Shaping a nanobody interface against a cupin domain protein

The target is a cupin type-1 domain-containing protein from Actinomycetes, and the sequence shown may be a single domain of it. The site spans several strands and their neighbouring loops, and the binder is a nanobody of 116 residues.

Target sequence: MDVKFDPERHIRNIYREPAVALLSPHGEVLRGISGTSGASEEFPAAQEIGVDRIVMQPGSAFELHTHPGAHILYVLRARGLIHVDGTDYEMTEGDTVYVPAHYAHGVRTHPDAEGPVEFLAFGIPHMPLDSPHRMSLVAP

Starting nanobody sequence: QLQLVESGGGLVQAGGSLRLSCTASGSLAQAGWFRQGPGKEREFVAVINSKGTSTYYVDSVKGRFTISRDNAKNTLYLQMNSLKSEDTAVYYCAAQGLEDTFRQYWGKGTRVTVSS

Predicted complex (target, then binder):
């Protein structure tokens, strides 16, 4: 493998890069949710890791869904809830949360009125934030 | 399915007041207001918990806007005082239902225009 370190791709400041809207599997904007992609590898390679900074405004939610890849969340600010198998679990600043590939889960801001939840989402394989293939909704 | 209908928007002079209402077809859990100004992304304005015991506001509206709710009427309010031209936007009610707190429902919006 001849890939050399490239500062333009391999160093990114997620606080200085513009945020984008995330899309649902149906191509609709996820309201109240935005994200900024971090450093990544751009050449085609299966199983590439990536990281996104996600900001969820109070009252917003990711409905129940699955991903083709596993994720680790790292909570940067405030609190949220992750919903797995009918149970809500609190995620607070500093927590890391492992979400295996294909696990049905939802994420929402804390039900007490608090500020926006921010977290990093590391994924493998990494999917672009605006890809309709990033998430698959789970029927109710 | 929870349905939300906003009302109370209109044209108002800078420094004036408006009260927005959002009437729901059923009981609400956490509920709030968002707005979208011309050429801007939708932004958070205010949120209130299901019991009405805690609130949170974006900094730009603190001290001017008050969110409240009347759970007997399934209604959410936004009292907007000391309005400024930058408050011009379509205001959207958003809420979670008590029976499915991972679904967020949105109204179609009500337009507020603040003239100088």
């Amino acid at each position: 493998m001849d890939v050399k370190f490239d500062p333009e791709r391999h160093i990114r400041n997620i606080y200085r890069e513009p945020a984008v809207a995330l899309l649902s599997p149906h191509g609709e904007v996820l309201r109240g949710i935005s994200g900024t992609s971090g450093a990544s590898e751009e050449f085609p390679a299966a199983q590439e890791i990536g990281v996104d900074r996600i900001v969820m405004q109070p009252g917003s939610a990711f409905e129940l869904h699955t991903h083709p890849g596993a994720h680790i969340l790292y909570v940067l600010r405030a609190r949220g809830l992750i919903h797995v198998d009918g149970t809500d679990y609190e995620m607070t600043e500093g927590d890391t949360v492992y979400v295996p590939a294909h696990y049905a889960h939802g994420v929402r801001t804390h039900p007490d009125a608090e500020g926006p939840v921010e977290f990093l989402a590391f994924g493998i394989p990494h999917m672009p934030l605006d890809s309709p293939h990033r998430m698959s909704l789970v029927a109710p | 399915q929870l349905q939300l209908v906003e009302s109370g928007g209109g044209l108002v002079q800078a420094g004036g007041s408006l009260r927005l209402s959002c009437t729901a077809s059923g009981s609400l859990a956490q509920a709030g207001w968002f707005r979208q100004g011309p050429g801007k992304e939708r932004e958070f304005v205010a949120v209130i918990n299901s019991k009405g015991t805690s609130t949170y506001y974006v900094d730009s509206v603190k001290g001017r806007f008050t969110i409240s709710r009347d759970n007997a009427k399934n209604t959410l309010y936004l009292q907007m005082n000391s309005l400024k031209s930058e408050d011009t936007a379509v205001y959207y009610c958003a809420a979670q239902g008590l029976e499915d707190t991972f679904r967020q429902y949105w109204g179609k919006g009500t337009r507020v225009t603040v003239s100088s």

On the target, the strands contribute S60 to F62, L81 to H83, D88 and G106 to T109, while the loops contribute R31, G32, Q57 to G59, E63, L64 and H110 to P116. All structures and outcomes here are computed, not measured, and each effect comes from comparing predicted complexes. Every trial starts from the best design so far, called the baseline, and all changes are made in the binder.

Is Q30K likely to be harmful to binding? No, it is predicted to be about neutral. Binder Q30 hydrogen bonds to the backbone of target G59, H110 and P111 and rests against P111. Lysine keeps the H110 bond and adds one to target T109, while binder F44, Y56 and F102 lose contact with target Q57, P116 and V107, respectively. Another long hydrogen bond donor can apparently serve this loop, but it brings no gain, so Q30 stays.

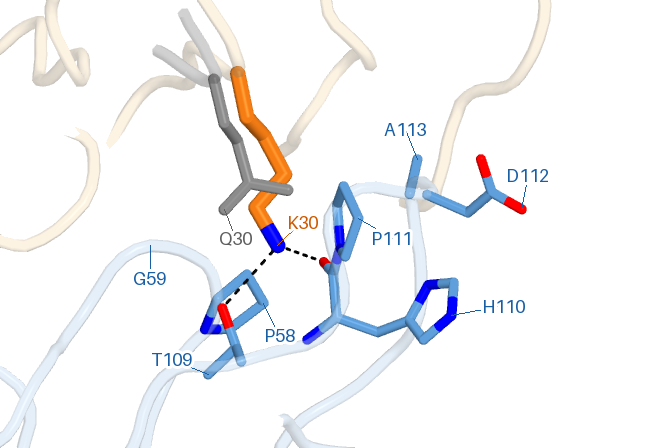
Q30K beside target G59, T109, H110 and P111, with the old side chain in gray, the new one in orange and target residues in blue. In every panel, a dashed line is a polar contact in that particular model; the description keeps to bonds found in a majority of the models.

Is the variant with G97H, T101S and Q104L expected to bind less well than the baseline? Yes, much weaker binding is predicted. In the baseline, binder G97 has no steady contact, T101 lies against target R108, and Q104 hydrogen bonds to the backbone of target G59 while touching S60. The variant cannot be placed reliably, so its contacts are unknown. Leucine's side chain cannot make the G59 bond, but any of the three changes could be responsible, and none is kept.

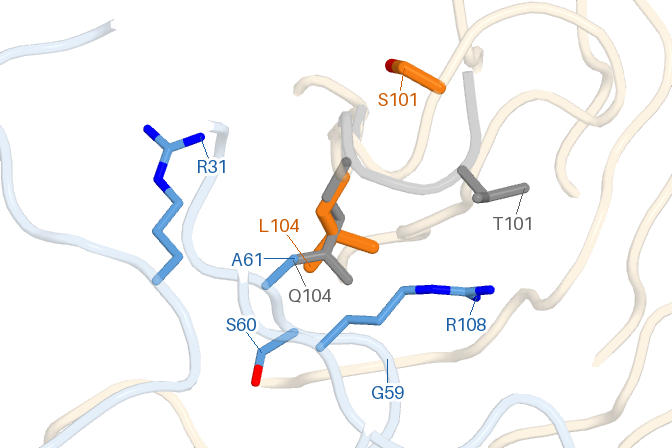
Q104L and T101S, overlaid on the baseline pose, near target G59, S60 and R108.

If R103L were the only difference from the baseline, would modelled binding remain the same? No, it is predicted to fall sharply. Binder R103 only grazes target E63 and P140, yet with leucine the nanobody has no convincing position. Losing a positive charge near the acidic E63 may matter, although such faint contacts do not explain so large a loss.

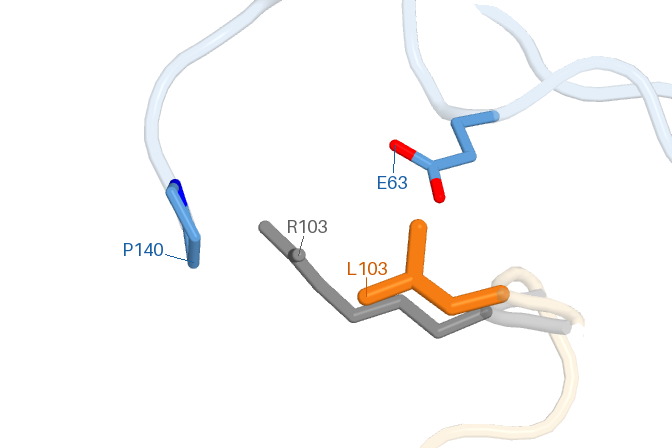
R103L, overlaid on the baseline pose, with target E63 and P140.

What is the expected impact of N49D, Y56H and F102M on binding strength? Predicted binding strength decreases greatly. Binder N49 skirts target P111 to A113, binder Y56 lies along target A113 to P116, and binder F102 sits against target H83, D88 and G106 to R108. No trustworthy complex emerges for the variant. Replacing both broad rings with a smaller ring and a flexible chain plausibly spoils their packing, though the new negative charge at binder position 49 could also contribute.

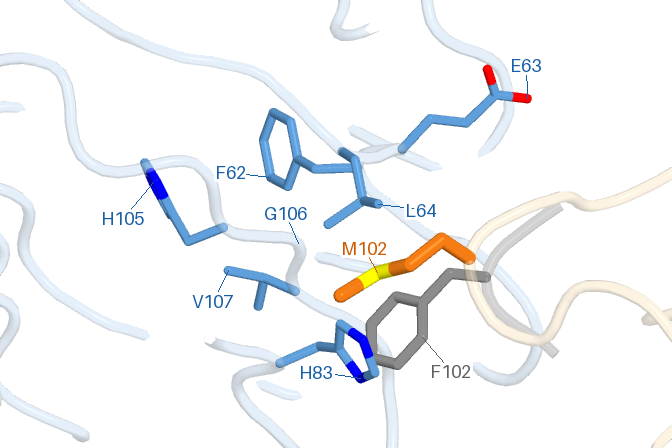
F102M, overlaid on the baseline pose, among target F62, L64, H83 and V107.

Is the interaction likely to be reinforced by Q104H? No, it is predicted to be severely undermined. Binder Q104 reaches the backbone of target G59 and leans on S60, whereas the histidine variant has no dependable placement. Histidine can also form hydrogen bonds, so its shorter, stiffer shape may be the difficulty in this design. The baseline is unchanged.

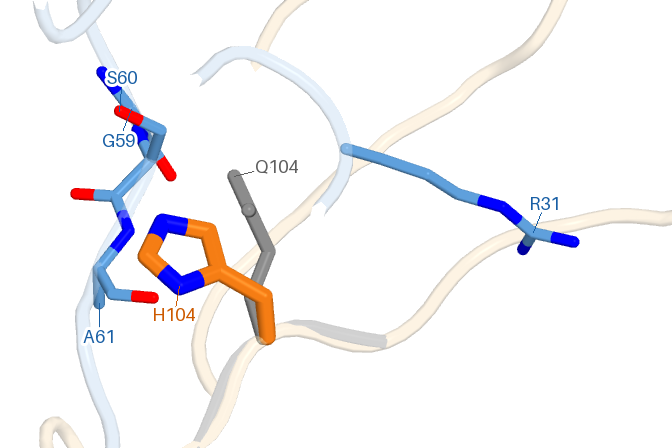
Q104H, overlaid on the baseline pose, near target R31, G59, S60 and A61.

Does the variant with Q96W, T101Q and F102S retain less computed affinity than the baseline? Yes, it is predicted to retain far less. Binder Q96 originally brushes target G59 to A61 and R108, binder T101 touches R108, and binder F102 covers the strand surface around target H83. The variant's arrangement is uncertain. Serine gives up the ring and tryptophan may crowd the interface, but this trial cannot separate the three changes.

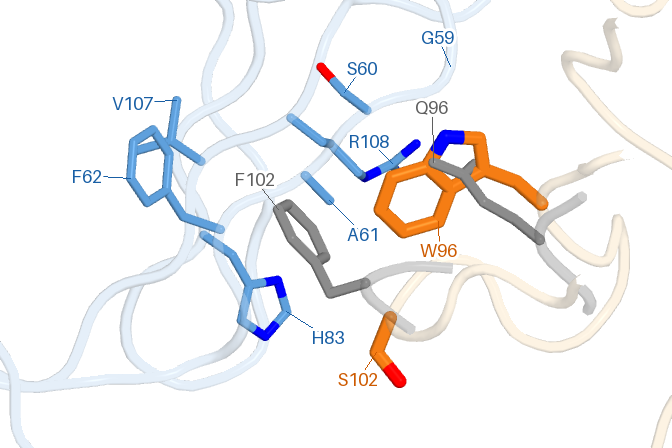
F102S and Q96W with target G59 to F62, H83, V107 and R108.

Is S54F likely to be harmful to binding? Yes, it is predicted to be very harmful. Binder S54 hydrogen bonds to the backbone of target A113, and the variant yields no reliable complex. Phenylalanine removes the hydroxyl and adds considerable bulk, which suggests that this loop prefers a small polar neighbour.

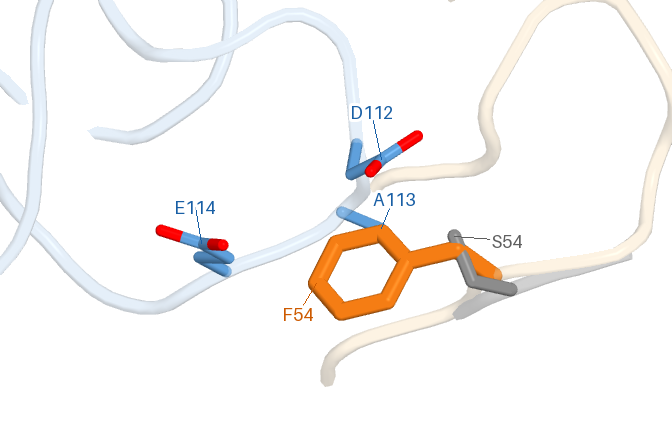
S54F, overlaid on the baseline pose, beside target D112, A113 and E114.

Would the variant with S54L, T101W and R103Y be expected to bind less well than the baseline? Yes, far weaker binding is predicted. The original side chains respectively bond to target A113, rest on R108 and graze E63 and P140, and their replacements cannot be located with confidence. Losing the hydroxyl at binder position 54 is again a candidate cause, but the two added aromatic side chains may matter as much.

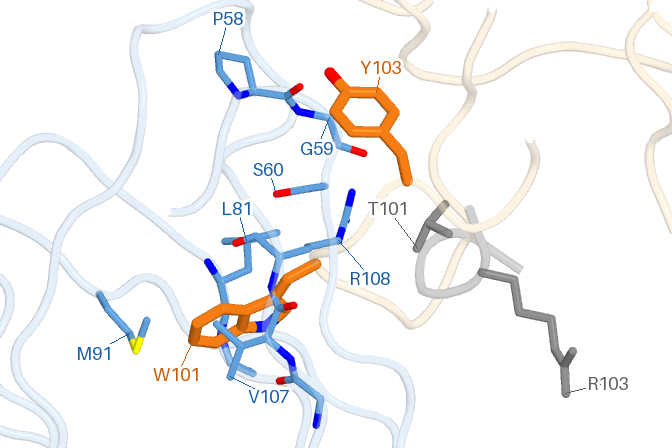
T101W and R103Y, overlaid on the baseline pose, near target P58 to S60, L81, I82 and G106 to R108.

If V47I were the only difference from the baseline, would predicted binding remain the same? No, modelled binding drops steeply. Binder V47 nestles against target P58 and A113, and isoleucine leaves the nanobody's position unresolved. Because it adds just one carbon with the same chemistry, a reasonable inference is that there is little spare room here.

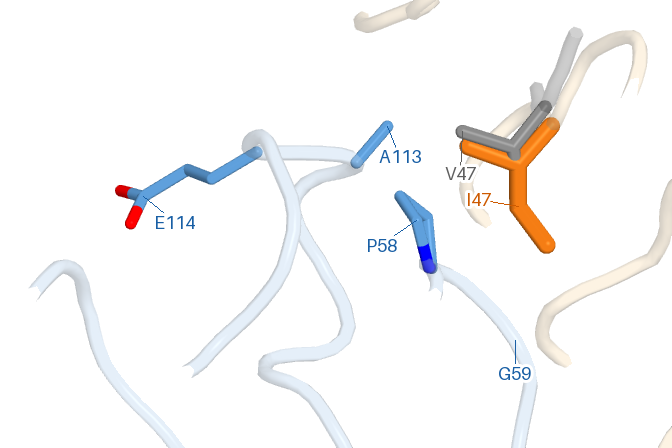
V47I with target P58, G59, A113 and E114.

What is the expected impact of Q30F on binding strength? Computed binding strength decreases greatly. Binder Q30 bonds to the backbone of target G59, H110 and P111, which a phenyl ring cannot do, and no credible complex is found. Since lysine is tolerated, this spot seems to need a flexible side chain with a polar tip. The starting design remains the baseline.

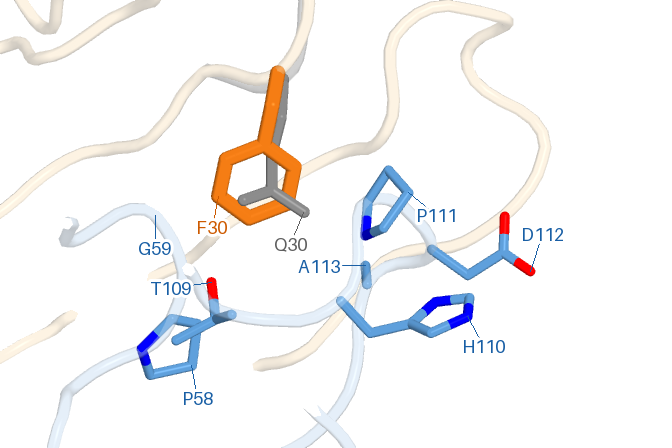
Q30F, overlaid on the baseline pose, near target G59 and T109 to P111.

Is the interaction likely to be reinforced by S54T, F102Y and R103H? Yes, it is predicted to be reinforced. Binder T54 preserves the bond to the backbone of target A113. Binder Y102 keeps the ring's packing and adds a hydrogen bond to target D88, whose carboxylate is a natural partner for a hydroxyl. Binder H103 bonds to and presses against target E63, which arginine hardly reaches. These additions plausibly explain the gain, though no change is isolated here. All three enter the baseline.

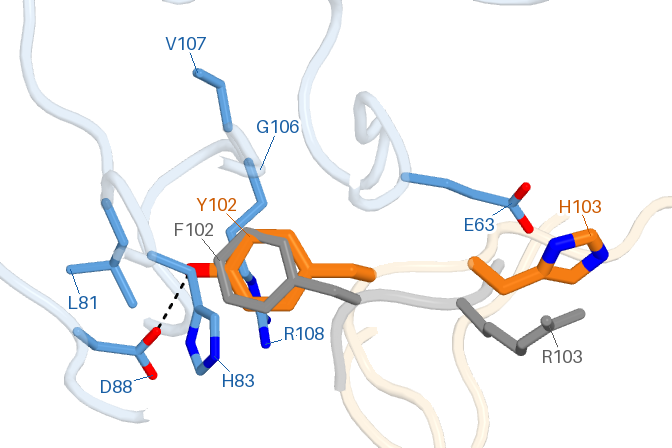
F102Y and R103H with target E63, H83, D88 and G106 to R108.

Does the Q30T variant retain less predicted affinity than this new baseline? Yes, its expected affinity is much lower. Binder Q30 now bonds to target T109 as well as the backbone of G59, H110 and P111, and lies against G59 and P111. The threonine variant has no well-defined placement. Threonine is polar but probably too short to span these loops, so Q30 stays.

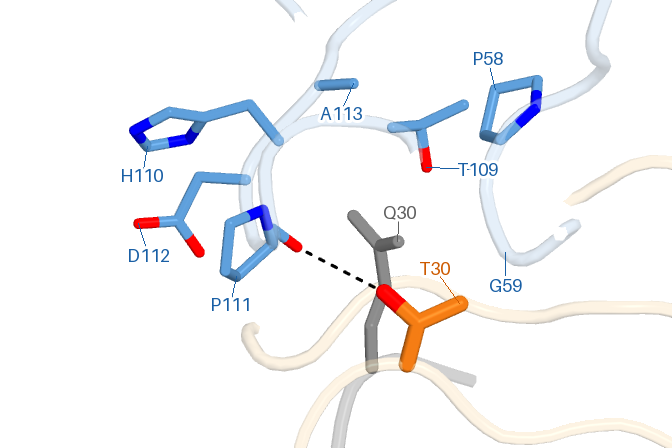
Q30T beside target G59, T109, H110 and P111.

Is T101P likely to be harmful to binding? No, it is predicted to be beneficial. In this baseline, binder T101 touches target R108 and hydrogen bonds to it through both backbone and side chain. Proline keeps only the packing, so the contacts do not explain the gain. Its ring may stiffen the binder loop in a shape that presents Y102 and H103 well. T101P is carried forward.

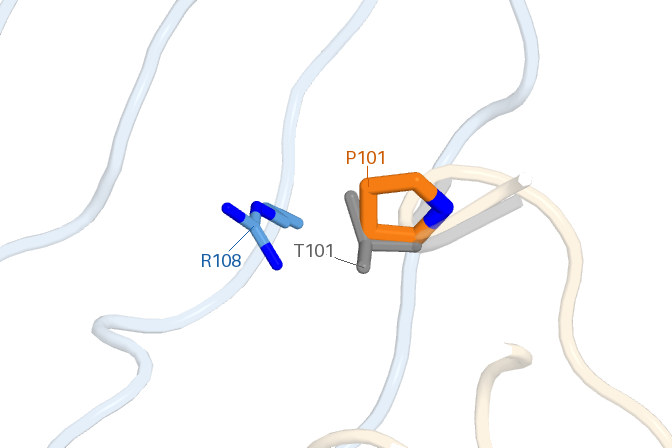
T101P next to target R108.

Is the Y102F variant expected to bind less well than the baseline? Yes, much weaker binding is predicted. Phenylalanine still meets target H83 and G106 to R108 but loses both the hydrogen bond and the packing with D88. Binder F34 also parts from target G32, and binder Y56 from target P58. Only a hydroxyl has been removed, which points to the D88 bond as an anchor, and Y102 stays.

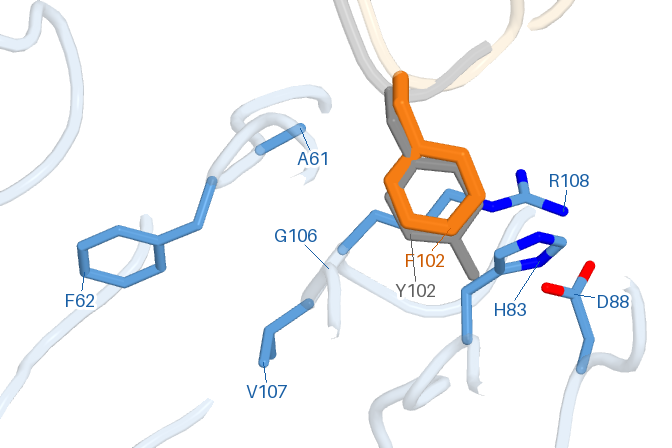
Y102F among target H83, D88 and G106 to R108.

If Y102R were the only difference from the baseline, would modelled binding remain the same? No, a large decrease is predicted. Binder Y102 combines packing on the target strands with its bond to D88, while the arginine variant cannot be positioned reliably. Arginine could in principle pair with aspartate, but opposite charge appears to be no substitute for a well-seated ring.

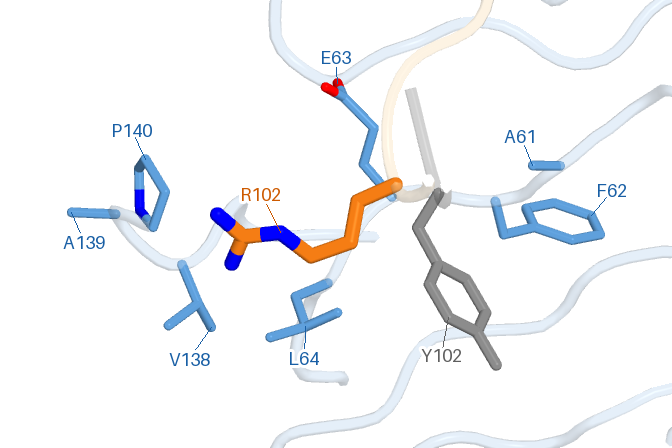
Y102R, overlaid on the baseline pose, near target A61 to L64 and V138 to P140.

What is the expected impact of Q96L on binding strength? Predicted binding strength increases. Binder Q96 by now hydrogen bonds to the backbone of target G59 and S60, whereas leucine simply rests against G59. Binder Q30 also loses its bond to G59, and binder P101 its contact with target R108. The contacts alone do not account for the gain, but leucine may fill the space without the cost of stripping water from an amide. Q96L joins the baseline.

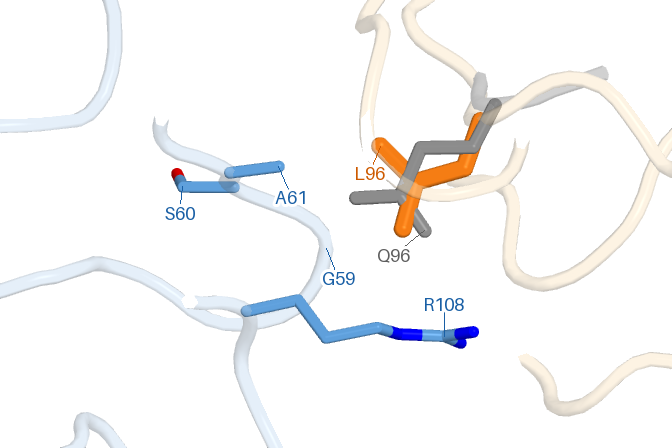
Q96L with target G59, S60, A61 and R108.

Is the interaction likely to be reinforced by Q104H in this baseline? No, it is predicted to be undermined. Histidine keeps glutamine's bond to the backbone of target G59 and adds contact with S60, and binder Q30 gains a bond to the backbone of target P111. These contacts leave the loss unexplained. The penalty is milder than in the starting design, but glutamine is preferred in both and stays.

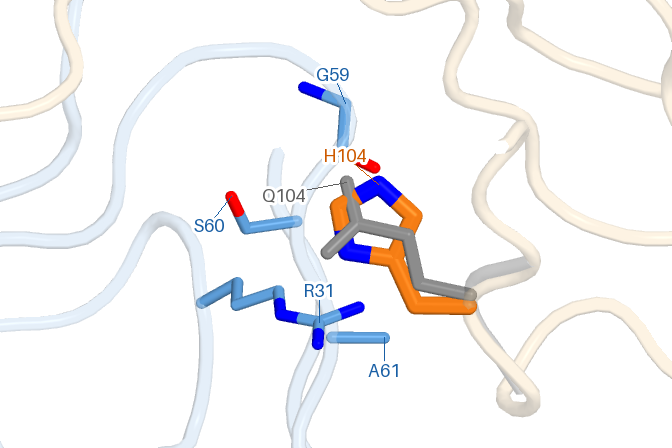
Q104H near target R31, G59, S60 and A61.

Does the Y102F variant retain less computed affinity than the baseline once L96 is present? Yes, it is predicted to retain less. The ring still lies against target H83, D88 and G106 to R108, but the hydrogen bond to D88, the backbone pairing with E63 and the contact with L64 disappear. The loss is smaller than before, yet it again supports a role for the hydroxyl, and Y102 is kept.

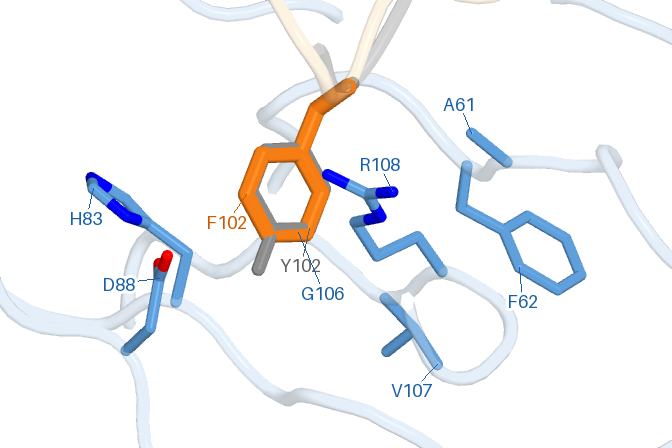
Y102F with target F62, H83, D88 and G106 to R108.

The best design overall carries S54T, Q96L, T101P, F102Y and R103H. Its interface is modelled with confidence, and it is predicted to bind far better than the starting nanobody.

Final nanobody sequence: QLQLVESGGGLVQAGGSLRLSCTASGSLAQAGWFRQGPGKEREFVAVINSKGTTTYYVDSVKGRFTISRDNAKNTLYLQMNSLKSEDTAVYYCAALGLEDPYHQYWGKGTRVTVSS

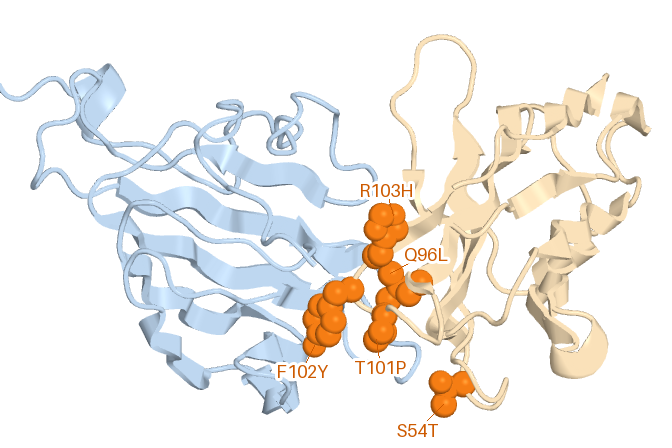
The whole final complex, with the target in pale blue, the binder in pale orange and the side chains that differ from the start as orange spheres.

For this target, the predictions favor a tyrosine at binder position 102, with its ring on the strands around target H83 and its hydroxyl at D88. Beside it they favor proline at 101 and accommodate a histidine at 103 that engages target E63, although the histidine's own contribution is not isolated. Around target G59, they favor leucine at binder position 96 and glutamine at 104. The target stretch from T109 to P116 suits a long polar side chain at binder position 30, a small hydroxyl-bearing one at 54 and valine at 47, with binder Y56 lying along it and binder F34 and F44 covering nearby target Q57.

The predictions argue against removing the hydroxyl or the ring at binder position 102, placing threonine or phenylalanine at 30, enlarging 47, putting bulky nonpolar groups at 54, and using leucine at 103 or histidine at 104. They also suggest that fit matters more than simply adding hydrogen bonds, since both T101P and Q96L give up such bonds and still improve predicted binding.